# Tuning a minibinder against a zinc/iron-chelating domain-containing protein

The target is a zinc/iron-chelating domain-containing protein from Campylobacterales, possibly a single domain of it.

Target sequence: MKSFIPISDNNFTFDSCSNCNANCCDGRKGTIYSQILKEEFERVYMNFPILFIFGELGYCKPVVLLTNGKEFCFYQKDHMCSIYENRPTVCRTYPLSPNLDNQIYIDITCPEVNKGKEFLIKNQNINIDSYKNSIFENYQDKYINTHFEFESLKIDDFEEAITLKNVDFYKYIGKEDSLYIKLHKKSLENLQKYL

Starting minibinder, 80 residues: MTITELFLMLAATQAEPDADQDLMIRIVEQAIEKSDDEIEREAMKDVLDSLRNNPFTDALRRKVRLLIHFLEFDRRDNHF

Modelled complex:
């Protein structure tokens, strides 16, 4: 579906997403959720459910639910995002993504990559201001710090909220009352339109 | 002992203030032997090399925790 490669020493041009088919927002194409950093919760909770997934080792990871797996994201309108300023980081930076090696990656399957005359990536830097983002600075630390925020939480304090495409998403029902748990709970108001 | 049980033991060991570095080395060695995935093995070998050659500082502890989270969720390809 997506094919991320490190930018390395390559330059990439880019044409606006305003006229593309928005496959990255299409739940039928496999886009359902994305990981989310704890510093994103305050920007995201009003418009999307923030939920948790559990791994085999019993650790949890916060995620943002982007689509219901059946249709375009509810905020996609006329090939544009209607909540543009309050998008999750994944939506703000696509086709660019960080990775745990602290490098910038680009999805070469995006049809607008290597189109147009404007450089998105030039001389190992993001060249279009709207794509610049602090997520690309020390991403590994941000990722692990987000996981450490929730490390002590156990699956017994969670309840399944929804299952989409064989992925079980959990909501917290325990007694913790951190800022992030409060924002997670408020975000559940958004879950109804996914049911 | 399954690879999941080895990873749980690694997680518990690295969390101790006086973490047993030799035990962590043995755990990772056994996990490499049981792994069927080349990418998984390479990540573990990198951490094993660091454990064998460096004192167990906070930086190395974070590297071990990163390995555990990678193996749990994101197998070297942690893109949005």
């Amino acid at each position: 579906m997506k094919s991320f490669i490190p930018i390395s020493d390559n330059n990439f041009t880019f044409d606006s997403c305003s006229n593309c088919n928005a496959n990255c927002c299409d739940g039928r194409k496999g886009t359902i959720y994305s990981q989310i950093l704890k510093e994103e919760f305050e920007r995201v909770y009003m418009n999307f459910p923030i939920l948790f997934i559990f791994g085999e080792l019993g650790y949890c990871k916060p995620v943002v639910l982007l689509t219901n797996g059946k249709e375009f994201c509810f905020y996609q309108k006329d090939h544009m995002c209607s909540i543009y300023e309050n998008r999750p980081t994944v939506c703000r930076t696509y086709p660019l993504s960080p990775n745990l090696d602290n490098q910038i990656y680009i999805d070469i399957t995006c049809p607008e990559v290597n189109k147009g005359k404007e450089f998105l990536i030039k001389n190992q830097n993001i060249n279009i201001d709207s794509y610049k983002n602090s997520i690309f600075e020390n991403y590994q630390d941000k990722y692990i710090n987000t996981h450490f925020e929730f490390e002590s939480l156990k699956i017994d304090d969670f309840e399944e909220a929804i299952t989409l495409k064989n992925v079980d998403f959990y909501k917290y029902i325990g007694k913790e009352d951190s800022l992030y748990i409060k924002l997670h709970k408020k975000s559940l108001e958004n879950l109804q339109k996914y049911l | 002992m399954t690879i999941t049980e080895l990873f749980l033991m690694l997680a518990a060991t690295q969390a101790e203030p006086d973490a047993d570095q030799d035990l962590m080395i043995r755990i990772v060695e056994q996990a490499i032997e049981k792994s069927d995935d080349e990418i998984e093995r390479e990540a573990m070998k990198d951490v094993l090399d660091s454990l064998r050659n460096n004192p167990f500082t906070d930086a190395l502890r974070r590297k071990v925790r990163l390995l555990i989270h990678f193996l749990e969720f994101d197998r070297r390809d942690n893109h949005f």

The binder meets the target mainly through helix 4, which runs past a target helix bearing Tyr143, Ile144, His147, Phe148 and Glu151. It also reaches the target's strands and connecting loop from Ile53 to Lys61, where binder helix 1 joins it.

All structures and changes in binding described here are computed predictions, not measurements. Each trial mutates the template, meaning the best design so far, and is compared with it.

## Trial 1: leucine 66 to valine, glutamate 72 to phenylalanine

Applied together, leucine 66 to valine and glutamate 72 to phenylalanine are predicted to be highly detrimental to binding. In the template's helix 4, Leu66 rests against target Leu100 and Gln140, while Glu72 hydrogen-bonds to the backbone of target Gly55, Glu56 and Leu57. The variant cannot be placed reliably. A phenyl ring cannot make those bonds, a plausible cause, although valine may contribute. The template stays.

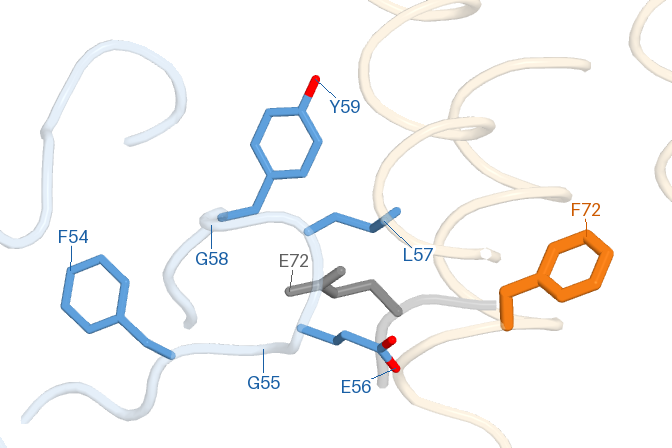
Glutamate 72 to phenylalanine, laid onto the earlier pose near target Gly55 to Tyr59, with the old side chain gray, the new one orange and target residues blue. Here and below, any dashes link polar atoms that lie close in one sampled model; a bond that most other predictions lack is treated as absent in the text.

## Trial 2: alanine 11 to leucine, histidine 69 to glutamate

With alanine 11 to leucine and histidine 69 to glutamate, the predicted grip loosens greatly. Binder Ala11, in helix 1, touches target Tyr59. Binder His69, in helix 4, lies against target Ile144 and hydrogen-bonds to target His147. No dependable complex emerges for the variant. Glutamate may be repelled by target Glu151, or leucine may fit poorly, and neither is kept.

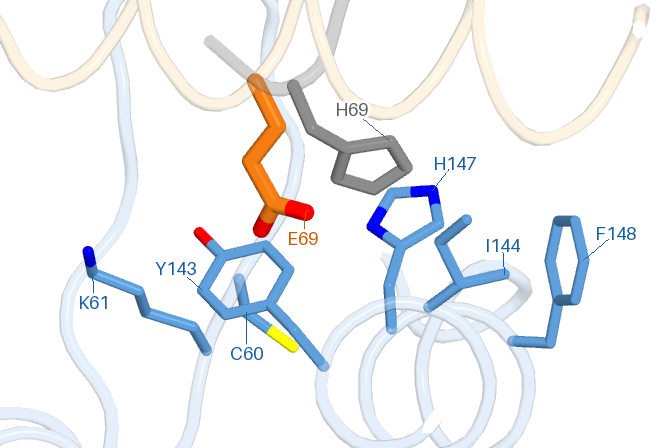
Histidine 69 to glutamate, with target Tyr143, Ile144, His147 and Phe148.

## Trial 3: histidine 79 to leucine

Once histidine 79 is changed to leucine, the binder is expected to grip about as tightly as the template. At the end of helix 4, leucine preserves contact with target Phe4, Asn99 and Tyr105, but loses target Ser97 and the hydrogen bond to Asn99. That bond seems dispensable, perhaps because water can satisfy the same groups. The template keeps histidine.

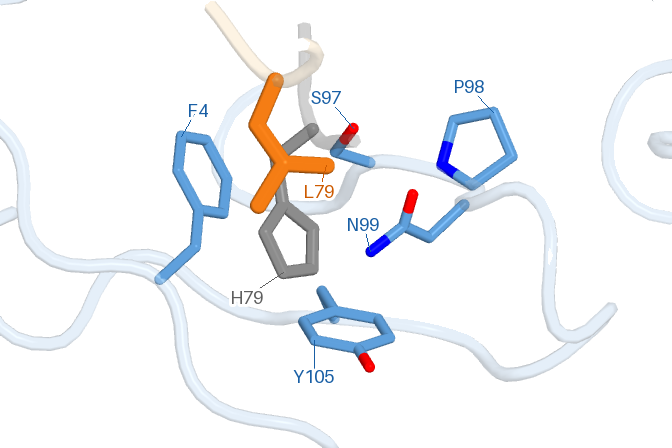
Histidine 79 to leucine, with target Phe4, Ser97, Asn99 and Tyr105.

## Trial 4: phenylalanine 73 to methionine, phenylalanine 80 to tyrosine

Carrying phenylalanine 73 to methionine and phenylalanine 80 to tyrosine, the binder is predicted to attach with roughly equal firmness. Binder Phe73 nestles among target residues including Ile53, Tyr59 and His147, whereas methionine, in a shifted pose, meets target Gln35, Leu100 and Tyr143. The binder's terminal residue 80 keeps target Val90 but exchanges neighbours such as Ile135 and Tyr139 for Lys2 and Tyr94. New contacts may offset the lost ones. Neither mutation is adopted.

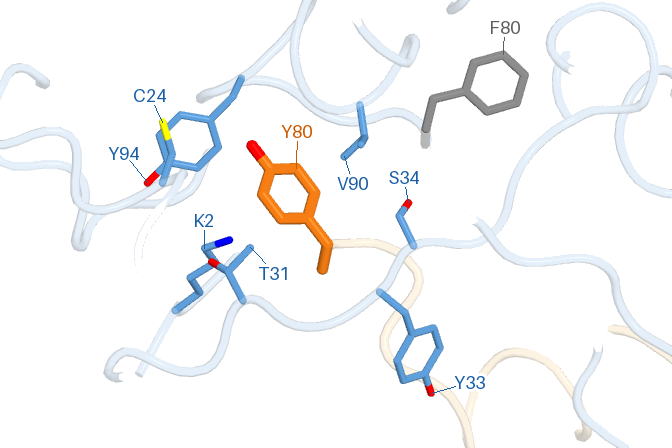
Phenylalanine 80 to tyrosine, with the old binder laid onto the new pose near target Lys2, Ser34, Val90 and Tyr94.

## Trial 5: threonine 4 to isoleucine

Predicted binding places threonine 4 to isoleucine below the template. This helix 1 threonine touches and hydrogen-bonds to target Glu56, and the variant has no trustworthy placement. Isoleucine is similarly branched but lacks the hydroxyl, suggesting that the acidic target residue prefers a polar partner here. Threonine stays.

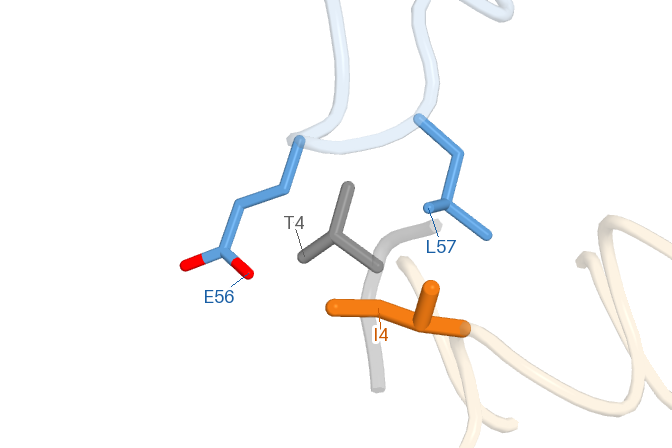
Threonine 4 to isoleucine, with target Glu56 and Leu57.

## Trial 6: aspartate 74 to proline

Aspartate 74 to proline is predicted to be about neutral for binding. From helix 4, aspartate forms a salt bridge with target Lys61 and a hydrogen bond with target Tyr143. Proline makes no lasting contact and usually strains a helix, so the contacts do not explain this tolerance. The template is unchanged.

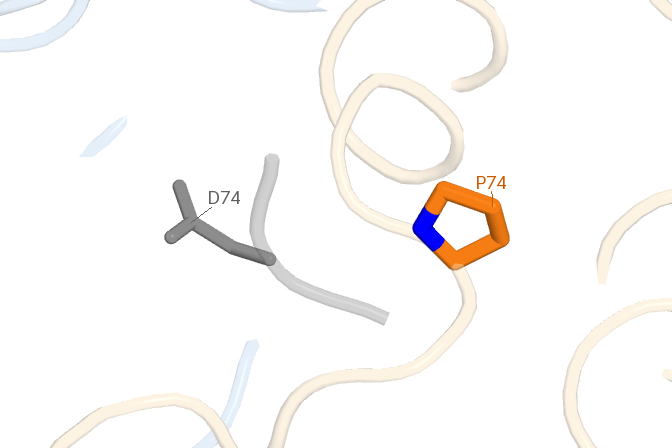
Aspartate 74 to proline, with the old binder laid onto the new pose and no target residue near enough to draw.

## Trial 7: leucine 66 to asparagine

The modelled grip of the leucine 66 to asparagine variant neither tightens nor loosens appreciably. The side chain moves from target Leu100 and Gln140 to target Ile144, while other helix 4 contacts rearrange. A large hydrophobic residue thus seems unnecessary here, though the template retains leucine.

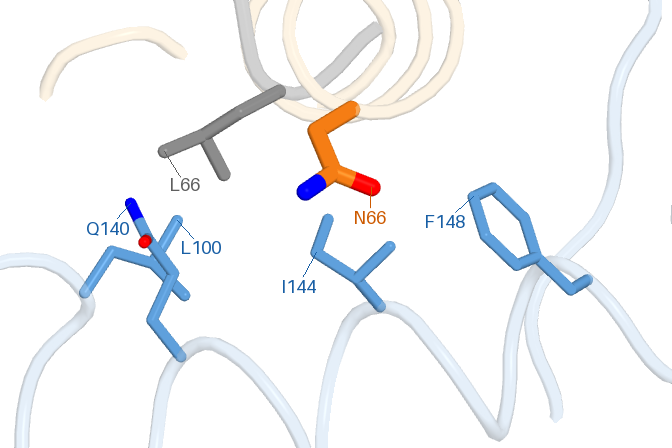
Leucine 66 to asparagine, with target Leu100, Gln140, Ile144 and Phe148.

## Trial 8: glutamate 72 to aspartate

Once glutamate 72 becomes aspartate, the binder is expected to grip more tightly than the template. Aspartate keeps the negative charge on a side chain one carbon shorter. It hydrogen-bonds to the backbone of target Glu56, Leu57 and now Tyr59, in place of Gly55, and its own backbone bonds to that of target Glu56.

Elsewhere, binder Ile39 reaches target Pro6, and binder His69 trades target Ile144 for Phe148 and a hydrogen bond to Glu151. Carboxylates pair well with backbone NH groups, and the shorter reach probably seats the binder better against this loop. The variant becomes the template.

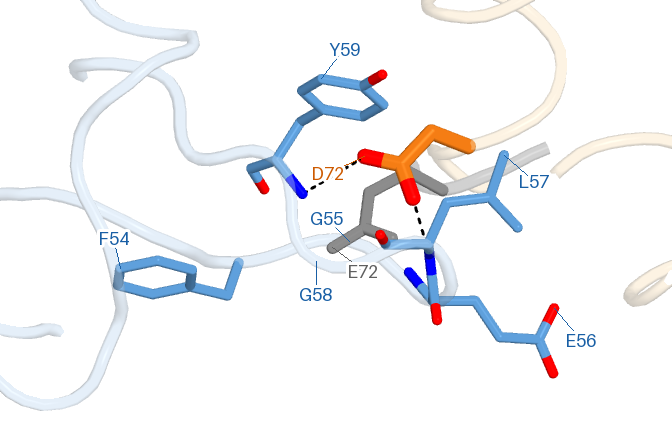
Glutamate 72 to aspartate, with target Gly55, Glu56, Leu57 and Tyr59.

## Trial 9: arginine 65 to alanine, leucine 66 to lysine

Carrying arginine 65 to alanine and leucine 66 to lysine, the binder is predicted to attach less firmly. In helix 4, Arg65 lies on target Phe148 and forms a salt bridge with target Glu151. Alanine loses the bridge and only grazes the ring. Lysine keeps leucine's current contact with target Ile144 and adds Phe148, but the pose shifts and binder Arg62 loses its bonds to target Asp141 and Asn145. Removing Arg65 is a plausible cause, though it is not tested alone. Both mutations are set aside.

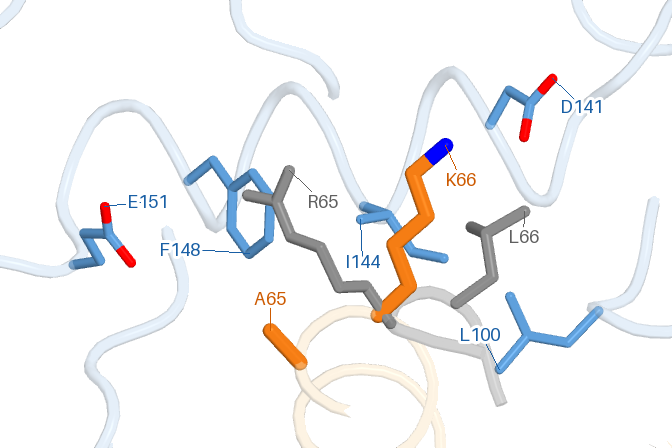
Arginine 65 to alanine and leucine 66 to lysine, with target Ile144, Phe148 and Glu151.

## Trial 10: isoleucine 3 to arginine

In computed binding, isoleucine 3 to arginine stands about level with the template. This helix 1 position goes from no persistent contact to a salt bridge with target Glu56. Such bridges often barely repay the cost of shedding water and ordering a flexible side chain, which may apply here. The mutation is not carried forward.

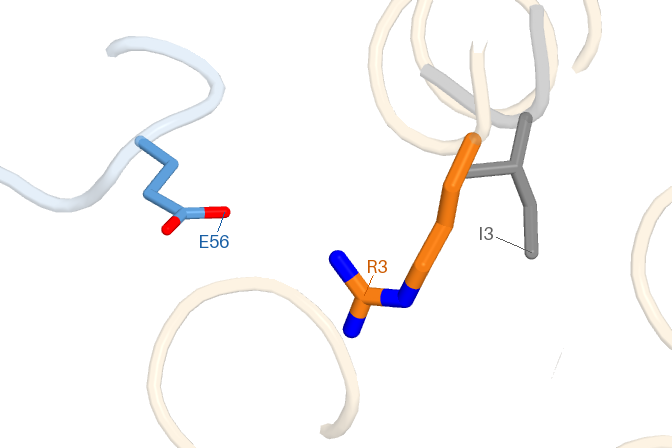
Isoleucine 3 to arginine, with target Glu56.

## Trial 11: aspartate 77 to glutamate

Applied to this binder, aspartate 77 to glutamate is predicted to be essentially neutral. Late in helix 4, aspartate has a backbone hydrogen bond to target Lys61, whereas glutamate holds no regular partner. That bond apparently adds little in this template, which keeps aspartate.

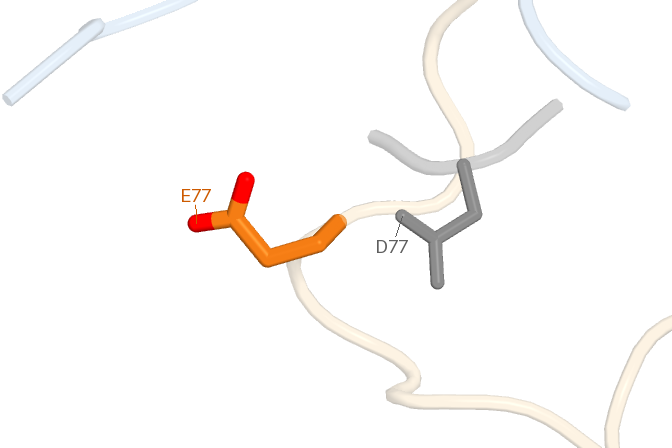
Aspartate 77 to glutamate, with the old binder laid onto the new pose and no target residue within drawing range.

## Trial 12: asparagine 78 to aspartate

With asparagine 78 to aspartate, the predicted grip stays much the same. In the current template, this helix 4 asparagine hydrogen-bonds to target Gln35, Lys61, Asn99 and Tyr143. Aspartate replaces that network with a salt bridge to Lys61, and the charge attraction may compensate. Asparagine remains.

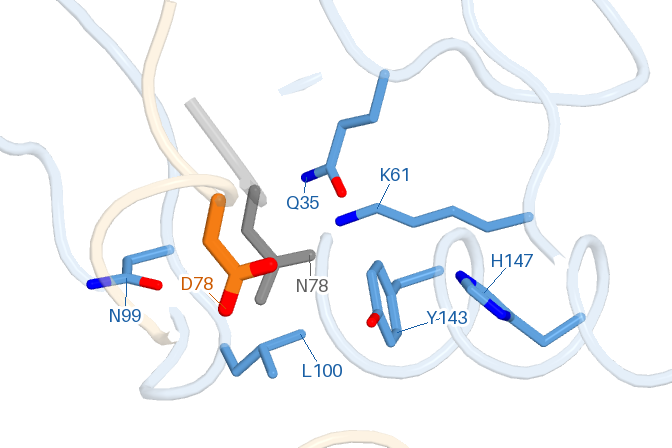
Asparagine 78 to aspartate, with target Gln35, Lys61, Asn99 and Tyr143.

## Trial 13: alanine 11 to lysine

Once alanine 11 is changed to lysine, the binder is expected to hold the target more tightly than the template does. Alanine only brushes target Tyr59. Lysine reaches from helix 1 to lie against that residue and hydrogen-bond to the backbone of target Leu57. Its hydrocarbon stem and amino tip probably suit an aromatic ring beside a backbone carbonyl. The gain comes even though binder Arg62 loses its bonds to target Asp141 and Asn145. Lys11 joins the template.

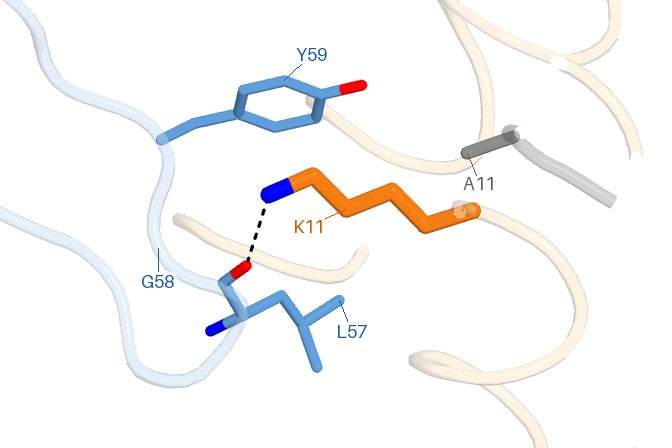
Alanine 11 to lysine, with target Leu57, Gly58 and Tyr59.

## Trial 14: leucine 66 to tyrosine, phenylalanine 70 to leucine

Carrying leucine 66 to tyrosine and phenylalanine 70 to leucine, the binder is predicted to attach about as firmly as before. On helix 4, tyrosine adds hydrogen bonds to target Gln140 and Asp141. The smaller residue at 70 keeps target Leu100 but exchanges Asn99 and Asp101 for Gln140. The pose shifts, and binder Asp72 loses its bond to the target Tyr59 backbone, so gains and losses may cancel. The template stays.

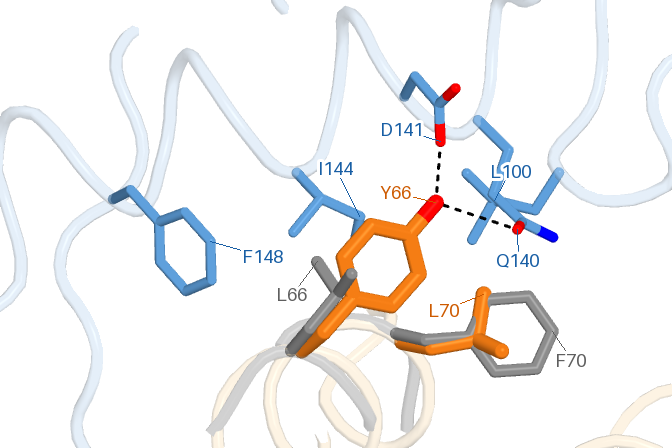
Leucine 66 to tyrosine and phenylalanine 70 to leucine, with the old binder laid onto the new pose near target Leu100, Gln140 and Asp141.

## Trial 15: aspartate 72 to leucine, phenylalanine 80 to valine

Predicted binding puts aspartate 72 to leucine with phenylalanine 80 to valine far below the template. Binder Asp72 bonds to the target loop's backbone, while binder Phe80 now contacts target residues including Lys2, Ser34 and Val90. The variant finds no convincing bound arrangement. Leucine's side chain cannot hydrogen-bond, and valine offers less surface than phenylalanine. The parallel with trial 1 points to the lost carboxylate, although neither trial isolates it. Both mutations are dropped.

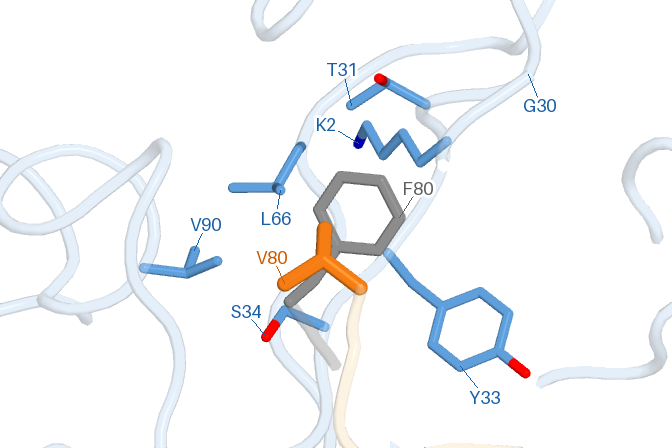
Phenylalanine 80 to valine, with target Lys2, Thr31, Ser34 and Val90.

## Trial 16: phenylalanine 7 to leucine, isoleucine 68 to leucine

Together, phenylalanine 7 to leucine and isoleucine 68 to leucine appear to improve modelled binding. Position 7 in helix 1 still touches target Leu57, and position 68 in helix 4 still touches target Tyr59, so the contacts do not explain the gain. Leucine may fit this hydrophobic patch better or favor the helices, but neither mutation can be credited alone. Both enter the template.

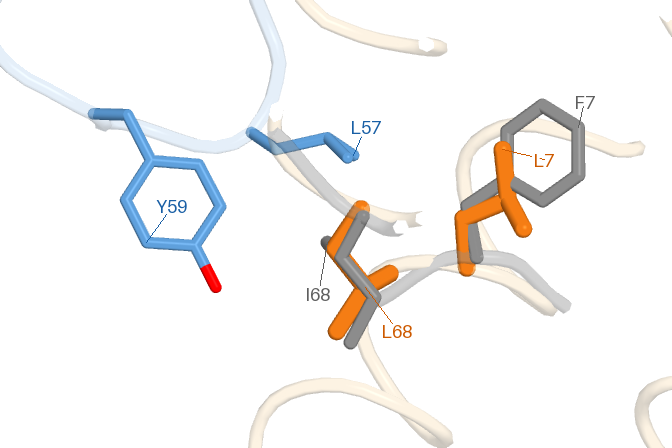
Phenylalanine 7 to leucine and isoleucine 68 to leucine, with target Leu57 and Tyr59.

## Trial 17: arginine 62 to glutamate, aspartate 74 to histidine

Applied together, arginine 62 to glutamate and aspartate 74 to histidine are predicted to benefit binding. Both lie in helix 4. Position 62 touches target Phe148 before and after its charge reverses. Histidine gives up aspartate's contacts with target Lys61, Asn99, Leu100 and Tyr143 and finds no stable replacement.

Meanwhile, binder Arg76 exchanges a salt bridge with target Glu56 for a hydrogen bond to the target Phe54 backbone, and binder Phe80 gains target Tyr33 and Val167. The benefit may therefore be indirect, and each mutation's share is unknown. Both are kept.

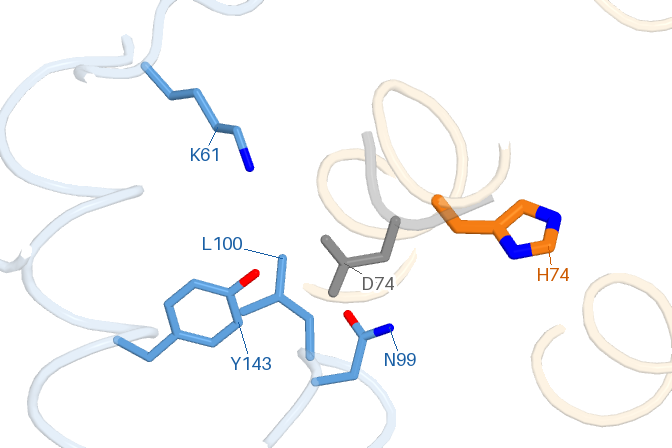
Aspartate 74 to histidine, with target Lys61, Asn99, Leu100 and Tyr143.

## The final design

The best design overall combines phenylalanine 7 to leucine, alanine 11 to lysine, arginine 62 to glutamate, isoleucine 68 to leucine, glutamate 72 to aspartate and aspartate 74 to histidine. Its predicted binding ranks far above that of the start, and its interface is modelled with confidence.

Final sequence: MTITELLLMLKATQAEPDADQDLMIRIVEQAIEKSDDEIEREAMKDVLDSLRNNPFTDALREKVRLLLHFLDFHRRDNHF

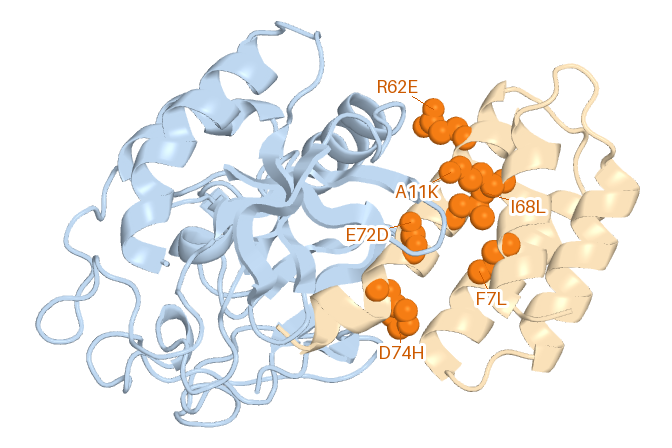
The whole final complex, with the target pale blue, the binder pale orange and side chains that differ from the start as orange spheres.

## What this target wants from a binder

The predictions favor a binder that satisfies the backbone of the target's Gly55 to Tyr59 segment and covers its hydrophobic side chains. The clearest preferences are a short carboxylate at binder position 72 and lysine at 11, each supported by a single mutation. Leucines at 7 and 68 are favored as a pair against target Leu57 and Tyr59, and threonine is preferred to isoleucine at 4, beside target Glu56.

Along the target helix, the favored designs keep binder Arg65 and His69, which combine packing against target Phe148 with polar bonds to Glu151. Binder Glu62 and His74 are supported only together. Binder Phe70, Phe73 and Phe80 supply aromatic packing, although each is replaced in a double mutation with little predicted change.

The predictions argue against hydrophobic residues at binder position 72 and caution against glutamate at 69 or alanine at 65, all on evidence from paired mutations. The single substitutions tried at 3, 66, 74, 77, 78 and 79 matter little, and an extra salt bridge does not by itself promise tighter predicted binding.